Our target is the Cupin type-2 domain-containing protein from Desulfobacteraceae bacterium 4484_190.2: MSGFKVIKKKEARIFFEGKEMCREYVTTDKITFGTSRLFPGEEGAVDPGHSEAHEVFFVVRGKAVMTNENGLFVELEEGDALLVAENVPHKIINISSEITVLSWSCAPKP

We start from this antibody Fv, its heavy chain (HC) and light chain (LC) each numbered sequentially: VH: QVQLVQSGAEVKKPGASVKVSCKASGYTFTMAFLSWVRQAPGQGLEWMGVILSDDDTNYAQKLQGRVTMTTDTSTSTAYMELRSLRSDDTAVYYCARFRGMKHDVWGQGTTVTVSS VL: DIQMTQSPSSLSASVGDRVTITCRASEDIKKNLSWYQQKPGKAPKLLIYAADNLETGVPSRFSGSGSGTDFTLTISSLQPEDFATYYCQQNDREFTFGQGTKLEIK

Folding the sequences together gives this model.
Amino acid sequence: MSGFKVIKKKEARIFFEGKEMCREYVTTDKITFGTSRLFPGEEGAVDPGHSEAHEVFFVVRGKAVMTNENGLFVELEEGDALLVAENVPHKIINISSEITVLSWSCAPKP
Amino acid sequence: QVQLVQSGAEVKKPGASVKVSCKASGYTFTMAFLSWVRQAPGQGLEWMGVILSDDDTNYAQKLQGRVTMTTDTSTSTAYMELRSLRSDDTAVYYCARFRGMKHDVWGQGTTVTVSS
Amino acid sequence: DIQMTQSPSSLSASVGDRVTITCRASEDIKKNLSWYQQKPGKAPKLLIYAADNLETGVPSRFSGSGSGTDFTLTISSLQPEDFATYYCQQNDREFTFGQGTKLEIK
């Protein structure tokens, strides 16, 4: 094991959270990392949050809203990051006219 | 009106390749995925893979290494190429639009026959 | 790879009967399941998506239920045009189909 491991895009596992297409690159005990795509105006499923992990989102392309549906509501532009604390429910909404792409990471693995 | 129109029937010999086209109309081609699904005579549906773009594909594990899916956005056309054909690849091949957790529009099907 | 197992493989029923077809996933797929109808020589037709959402234009006698690993398609009062093979499909990942359930008139 070389200490560097390249994960090719085609090797990453694809799964869906509602209408959010997710691509999972890394899953270890210490960290997860992947990307998500949403078509214009679409929203992902509600994630109830993670009791033992923080989650970071980064907007690679486009524009999104993150909401907990209880009044917490933030807009995120390309290049913005969002830290989601433990046990905070959240849902992504693509508010742009293009595909929005985010990366996400949990530490540790939830 | 959303339509998917596929290329015509093919007859191939074992070891050859086949490339089936699927031309989309009536929607924004880049704003939905396309799946390829095949059905051997008398058999059930078998999902082959899904594509959004040449760099965003997910292939059925059984077909890894033998299948390539591509798109041409200028003609709104998707392609599925299956290589190293065997007799058990004889099937009707469908393309289907995938968006919103559903395959809501299907092509008419392309019959591929692999015989010696 | 997520395996989808349908029951029964075939079913005979009379017009007016209530028909139930089940689909079991080998892993938790939440509500990422759709149901398709296919008649001989035709492409599949979408009936239900996201486990329990009726597609536009599909008769209300069709309904879906379930989440996790166990899913059900119900036809409340069978009609002559409902002769077909029915497939479930998971779309959590790798979009695998069940093996199909052939519905025949008795």

Every structure and binding effect here is a model's prediction, and experiments might show something different.

## Trial 1: Two methionines and an arginine

Let's begin with HC M31→Y/HC M101→N/LC R93→I. HC M31 rests against target F39, P40 and I99, and HC M101 against target G18. LC R93 lies next to target R13, positive charge beside positive charge.

The combination is predicted to destabilize the complex, so the starting design remains our best so far, the incumbent. HC Y31 hydrogen-bonds to the backbone of target S97 but lets go of F39, and the other two new side chains only graze the target. Lost packing probably outweighs any relief from repulsion.

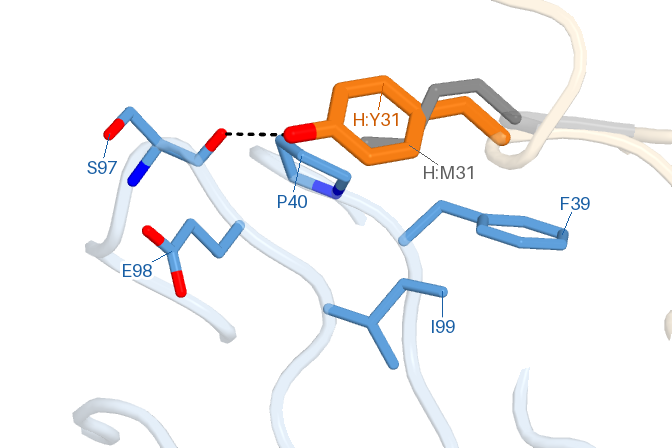
HC M31→Y near target F39, P40, S97 and I99, with the old side chain in gray, the new one in orange and target residues in blue. Only one of the repeated predictions is pictured each time, with dashes for its possible hydrogen bonds; some don't hold up in repeat predictions, and the text doesn't count them.

## Trial 2: Three aromatic swaps

Next comes HC T57→W/HC R99→Y/LC F95→W. HC T57 only brushes target I14 and R23. HC R99 leans on target F39 and forms a salt bridge with E42, while LC F95 meets target F16.

In silico, this variant badly underperforms the incumbent. The model cannot place it reliably, so we have no new contacts to read. Added bulk and the removal of a charge pair are both plausible causes.

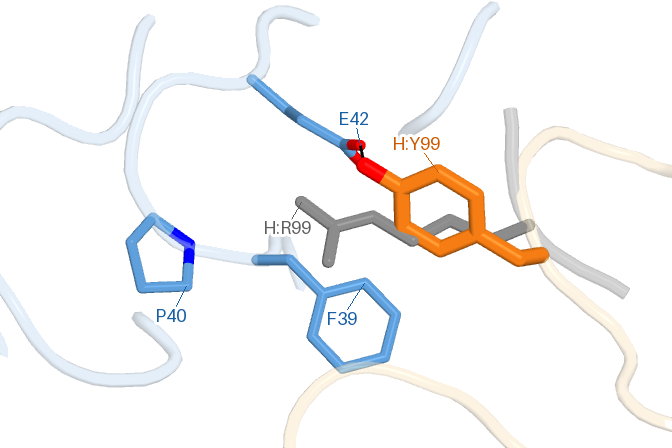
HC R99→Y, shown with target F39, P40 and E42.

## Trial 3: An amide and a charge

Now consider HC N58→Q/LC R93→E. HC N58 sits against target I14, and LC R93, you'll recall, faces the like-charged target R13.

The pair is predicted to be beneficial, and both swaps enter the incumbent. HC Q58, one carbon longer, keeps its contact with target I14 and hydrogen-bonds to that residue's backbone. LC E93 forms a salt bridge with target R13 and lies against F15, while HC L52 picks up target R37. Turning repulsion into attraction is an appealing explanation, though we can't separate it from the glutamine's contribution.

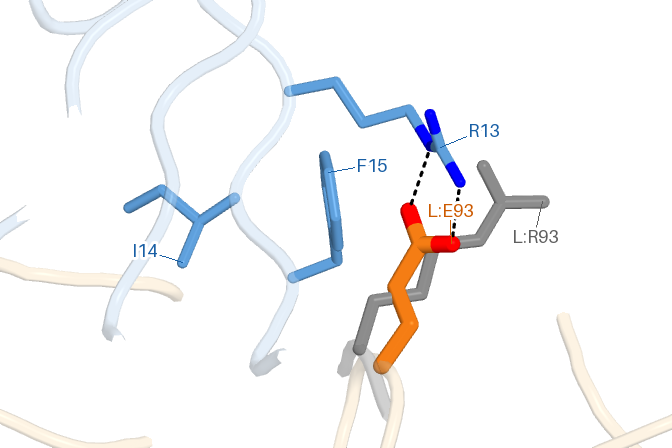
LC R93→E beside target R13, I14 and F15.

## Trial 4: Tryptophan and isoleucine

What about HC F33→W/HC M101→I? HC F33, in CDR-H1, contacts a hydrophobic patch made of target F16, M21 and F39. HC M101, in CDR-H3, covers target G18.

The prediction is strong destabilization. HC I101 still covers target G18, but HC W33 loses target F39. HC R99 also comes away from target F39 and the P40 backbone, and HC L52 from target R37. The larger ring may be pushing its neighbors out of place.

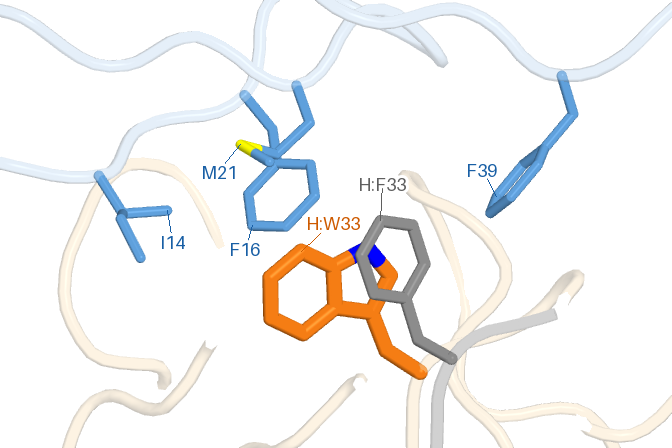
HC F33→W among target I14, F16, M21 and F39.

## Trial 5: Valine, tryptophan and histidine

Here we have HC F33→V/HC D55→W/LC F95→H. Both phenylalanines touch target F16, with HC F33 also reaching target M21 and F39. The backbone of HC D55 hydrogen-bonds to target R23.

Together, these swaps are predicted to be highly deleterious. HC V33 keeps only target F39, although LC H95 stays on target F16. HC W55 finds target R37 and I99, and its backbone bonds to target K9, but HC D56 loses its salt bridge to that lysine. The new contacts apparently cannot make up for this and for thinner coverage of the hydrophobic patch.

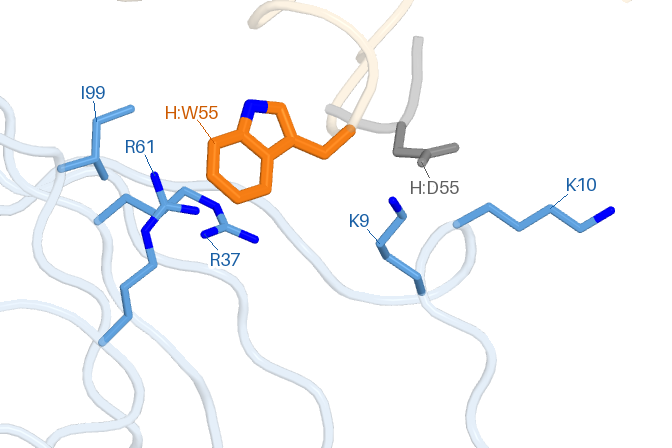
HC D55→W with target K9, R37 and I99 nearby.

## Trial 6: Two alanines and a proline

Take HC F33→A/HC G100→A/LC E93→P. HC F33 spans the hydrophobic patch, HC G100 skims target K19 and E42, and LC E93 pairs with target R13 while touching F15.

The variant underperforms in silico by a wide margin. HC A100 and HC L52 gain contact with target K19 and M21, respectively, but HC A33 hardly reaches the patch, and LC P93 cannot form a salt bridge. HC M31 also loses target F39 and I99, and HC D55 its bond to target R23. Giving up both a ring and a charge pair is the likely cost.

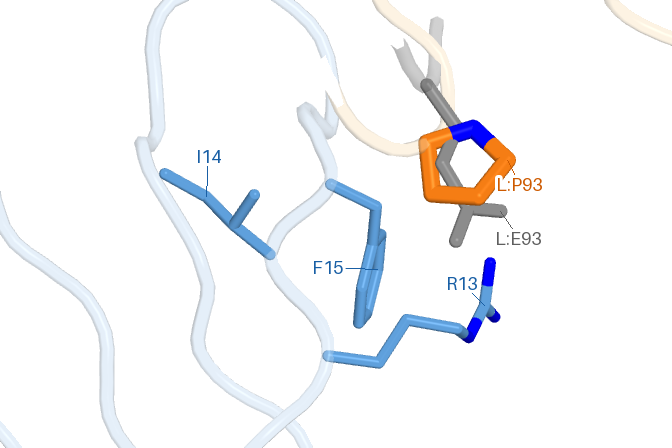
LC E93→P next to target R13, I14 and F15.

## Trial 7: Glycine and glutamate

We turn to HC D55→G/HC F98→E. HC D55 makes that backbone bond to target R23, and HC F98 presses against target F16.

This is predicted to destabilize the complex severely. The binder shifts, HC G55 has no lasting contact, and HC E98 puts a charge against the nonpolar target F16, probably a poor match. HC D54 gains salt bridges to target R37 and R61, but HC M31 loses target I99, HC L52 loses target F39, and HC Q58 loses its hydrogen bond. New salt bridges, then, do not guarantee a better design.

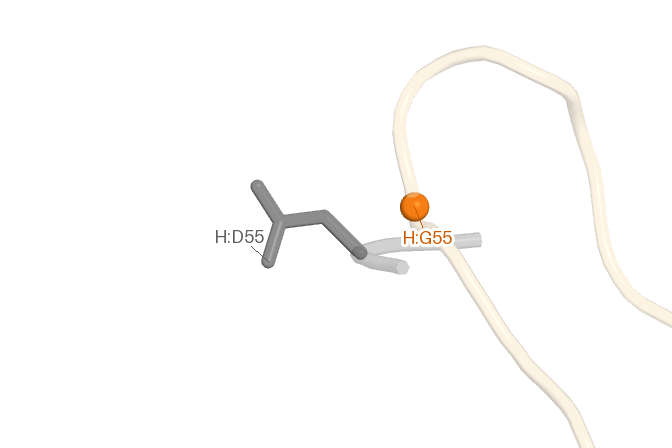
HC D55→G, with the old binder laid onto the new pose and no target residue close enough to draw.

## Trial 8: Valine and serine

The swaps this time are HC F33→V/HC M101→S. Again, the phenylalanine touches target F16, M21 and F39, and the methionine target G18.

The predicted effect is strongly deleterious. HC V33 loses target F16 and only grazes M21 and F39, while HC S101 scarcely reaches target G18 and K19. Both side chains seem too short to fill the space they inherit.

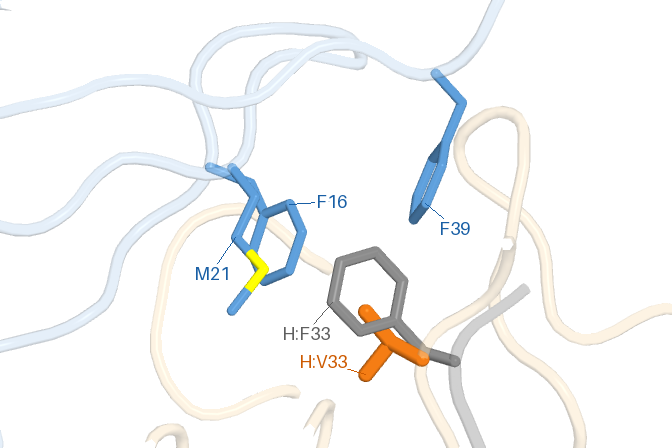
HC F33→V facing target F16, M21 and F39.

## Trial 9: HC 56 and LC 95

Now try HC D56→W/LC F95→I. HC D56, in CDR-H2, forms salt bridges with a basic cluster, target K9, R23 and R37. LC F95 sits on target F16.

Against the incumbent, this one underperforms in silico. HC W56 spreads over target I14, F15, F16 and M21 and hydrogen-bonds to the M21 backbone, while HC D55 takes up target K9. LC I95 keeps target F16, whose backbone bond passes from LC D92 to LC E93. The added packing looks generous, but it may not repay the loss of an acid among three positive charges.

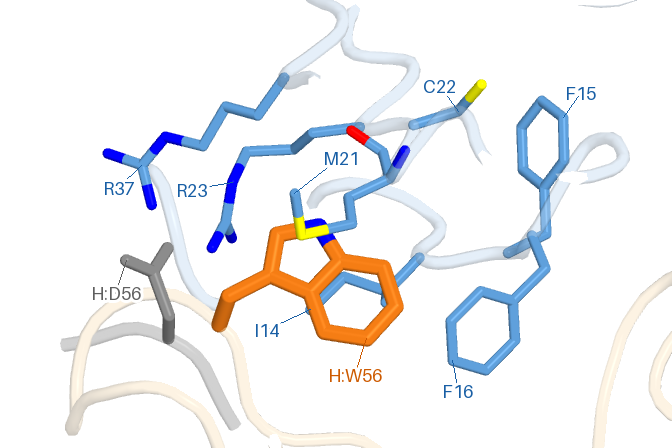
HC D56→W amid target I14, F16, M21, R23 and R37.

## Trial 10: One swap in each heavy-chain loop

Consider HC M31→R/HC D55→Y/HC F98→L. HC M31 touches target F39, P40 and I99, HC D55 bonds through its backbone to target R23, and HC F98 meets target F16.

The complex is predicted to be greatly destabilized. No dependable binding arrangement emerges, so contacts can't tell us why. One possibility is that adding an arginine and removing an acid suits this rather basic site poorly.

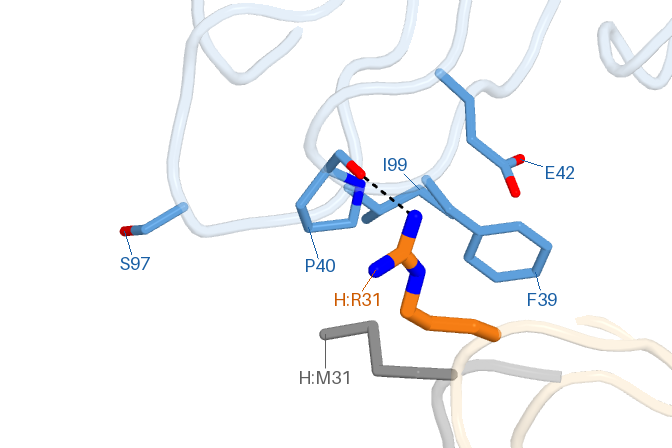
HC M31→R, shown with target F39, P40 and I99.

## Trial 11: An aspartate and two tyrosines

Next is HC M31→D/HC F33→Y/LC D92→Y. HC M31 lies on target F39, P40 and I99, and HC F33 on the hydrophobic patch. LC D92 shares a backbone-to-backbone hydrogen bond with target F16.

This set is predicted to stabilize the complex, and we carry all three swaps forward. HC D31 barely reaches target F39, but HC Y33 keeps the whole patch. LC Y92 retains the backbone bond and adds packing against target F15 and F16, and LC N32 now bonds to the target F16 backbone too. Those gains may outweigh the methionine's lost contacts, though no swap is tested alone.

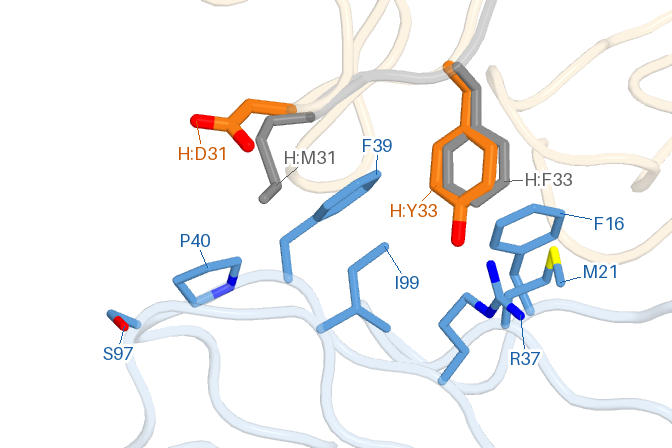
HC F33→Y/HC M31→D with target F16, M21, R37, F39 and P40.

## Trial 12: Serine, lysine and asparagine

From this incumbent comes HC D31→S/HC Y33→K/HC D54→N. HC D31 brushes target F39, HC Y33 covers target F16, M21 and F39, and HC D54 has no consistent partner.

In silico, the result underperforms heavily. HC S31 and HC N54 remain peripheral, while HC K33 loses target M21. HC R99 again parts from target F39 and P40, and HC L52 trades target R37 for M21. A flexible, charged lysine is probably a poor substitute for a ring on this patch.

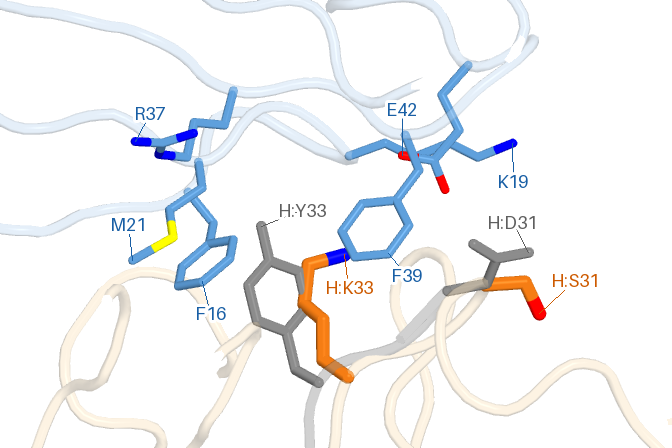
HC Y33→K/HC D31→S near target F16, M21, R37 and F39.

## Trial 13: HC 57 and LC 94

What would you expect from HC T57→S/LC E94→K? HC T57 lightly touches target I14 and R23, and LC E94 makes no persistent contact.

The pair outperforms the incumbent in silico and takes its place. Neither new residue holds on to the target. Nearby, HC L52 moves its packing from target R37 and F39 to I14 and F16, and its backbone bonds to target R37, which loses its salt bridge with HC D56. The effect may be indirect, as the contacts don't clearly explain it.

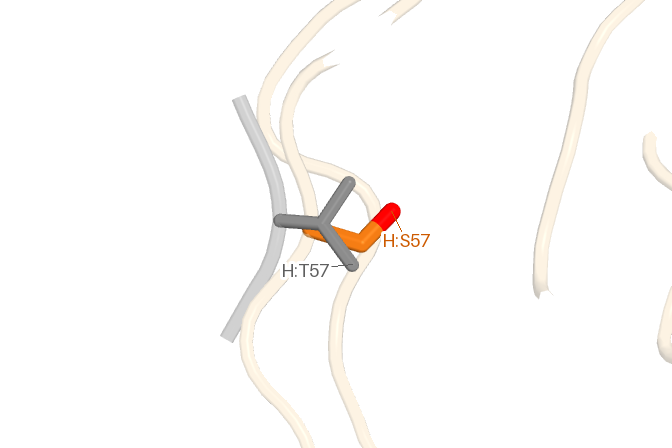
HC T57→S, with no target residue near enough to be drawn.

## Trial 14: Isoleucine and lysine

Now look at HC D31→I/HC R99→K. HC D31 skims target F39 and P40. HC R99 lies against target F39, forms a salt bridge with E42 and hydrogen-bonds to the P40 backbone.

The change is predicted to be neutral, and the incumbent stays. HC I31 settles onto target F39 and P40, and LC K30 gains a salt bridge to target E17, but HC K99 keeps only glancing contacts. Lysine lacks arginine's broad hydrogen-bonding head, and that loss may cancel the gains.

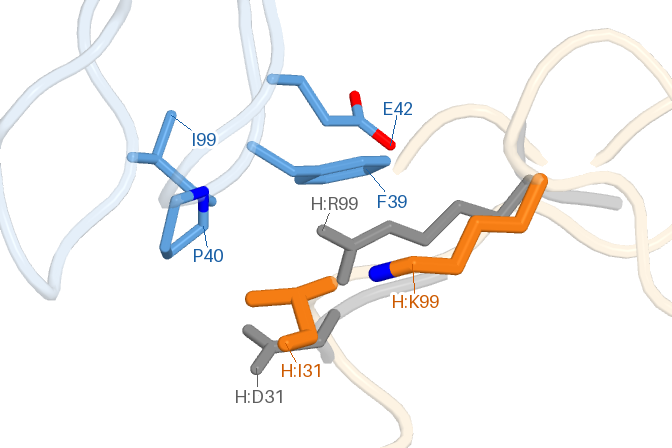
HC R99→K/HC D31→I beside target F39, P40, E42 and I99.

## Trial 15: Two aspartates

Here the swaps are HC D31→G/HC D56→K. HC D31 only brushes target F39 and P40, whereas HC D56 forms salt bridges with target K9 and R23.

These swaps are predicted to be deleterious, and neither is kept. HC G31 stays marginal, and HC K56 gives up the salt bridges and rests against target K10. HC D55 takes over the pairing with target K9 and R23, yet a positive charge beside this cluster probably still carries a cost.

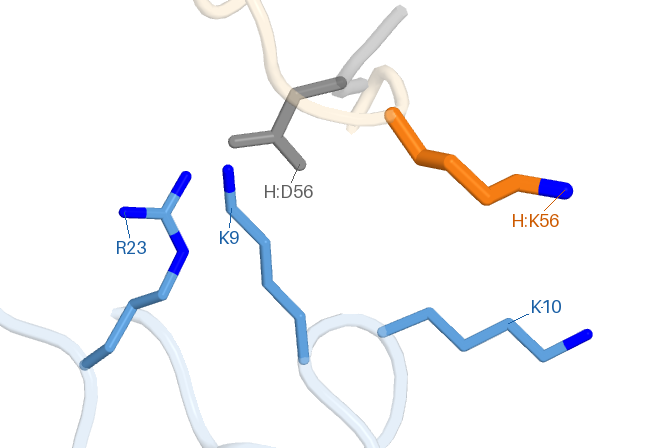
HC D56→K near target K9, K10 and R23.

## What this target wants

The best design is the one from trial 13, which far outperforms the start in silico. It carries HC M31→D/HC F33→Y/HC T57→S/HC N58→Q/LC D92→Y/LC R93→E/LC E94→K, and its interface is predicted with confidence.

Here is its sequence: VH: QVQLVQSGAEVKKPGASVKVSCKASGYTFTDAYLSWVRQAPGQGLEWMGVILSDDDSQYAQKLQGRVTMTTDTSTSTAYMELRSLRSDDTAVYYCARFRGMKHDVWGQGTTVTVSS VL: DIQMTQSPSSLSASVGDRVTITCRASEDIKKNLSWYQQKPGKAPKLLIYAADNLETGVPSRFSGSGSGTDFTLTISSLQPEDFATYYCQQNYEKFTFGQGTKLEIK

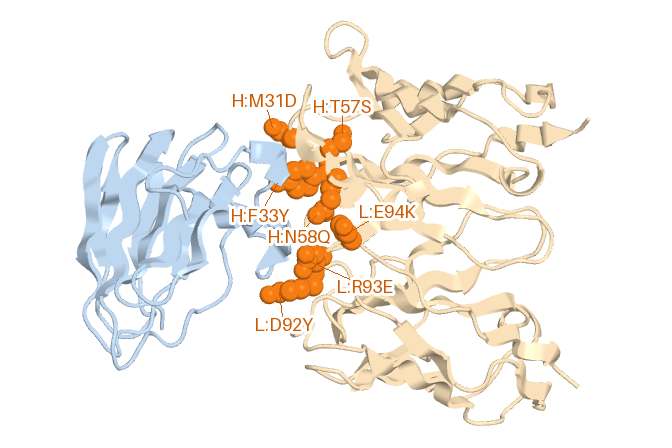
The whole final complex, with the target in pale blue, the binder in pale orange and side chains that differ from the start as orange spheres.

So what should we take away? The predictions favor surrounding target F16 with aromatic rings, at HC 33, HC 98, LC 92 and LC 95, supported by HC L52. They favor phenylalanine or tyrosine at HC 33, where the ring also spans target M21 and F39, and where the tyrosine ends up hydrogen-bonded to target R37. Alongside, LC N32 and LC Y92 bond to the target F16 backbone, HC Q58 covers target I14, and HC M101 covers target G18 and K19.

Around that core, they favor complementary charges: an acid at HC 56 for target K9 and R23, an acid at LC 93 for target R13, and arginine at HC 99 for target E42, though lysine there is neutral in company with HC I31. HC 31 appears more forgiving, since the best design does without its original packing.

The predictions argue against smaller, bulkier or charged residues at HC 33, against replacing the acid at HC 56, and against exchanging the phenylalanines at HC 98 and LC 95. Since every trial combines swaps, each of these preferences remains an inference.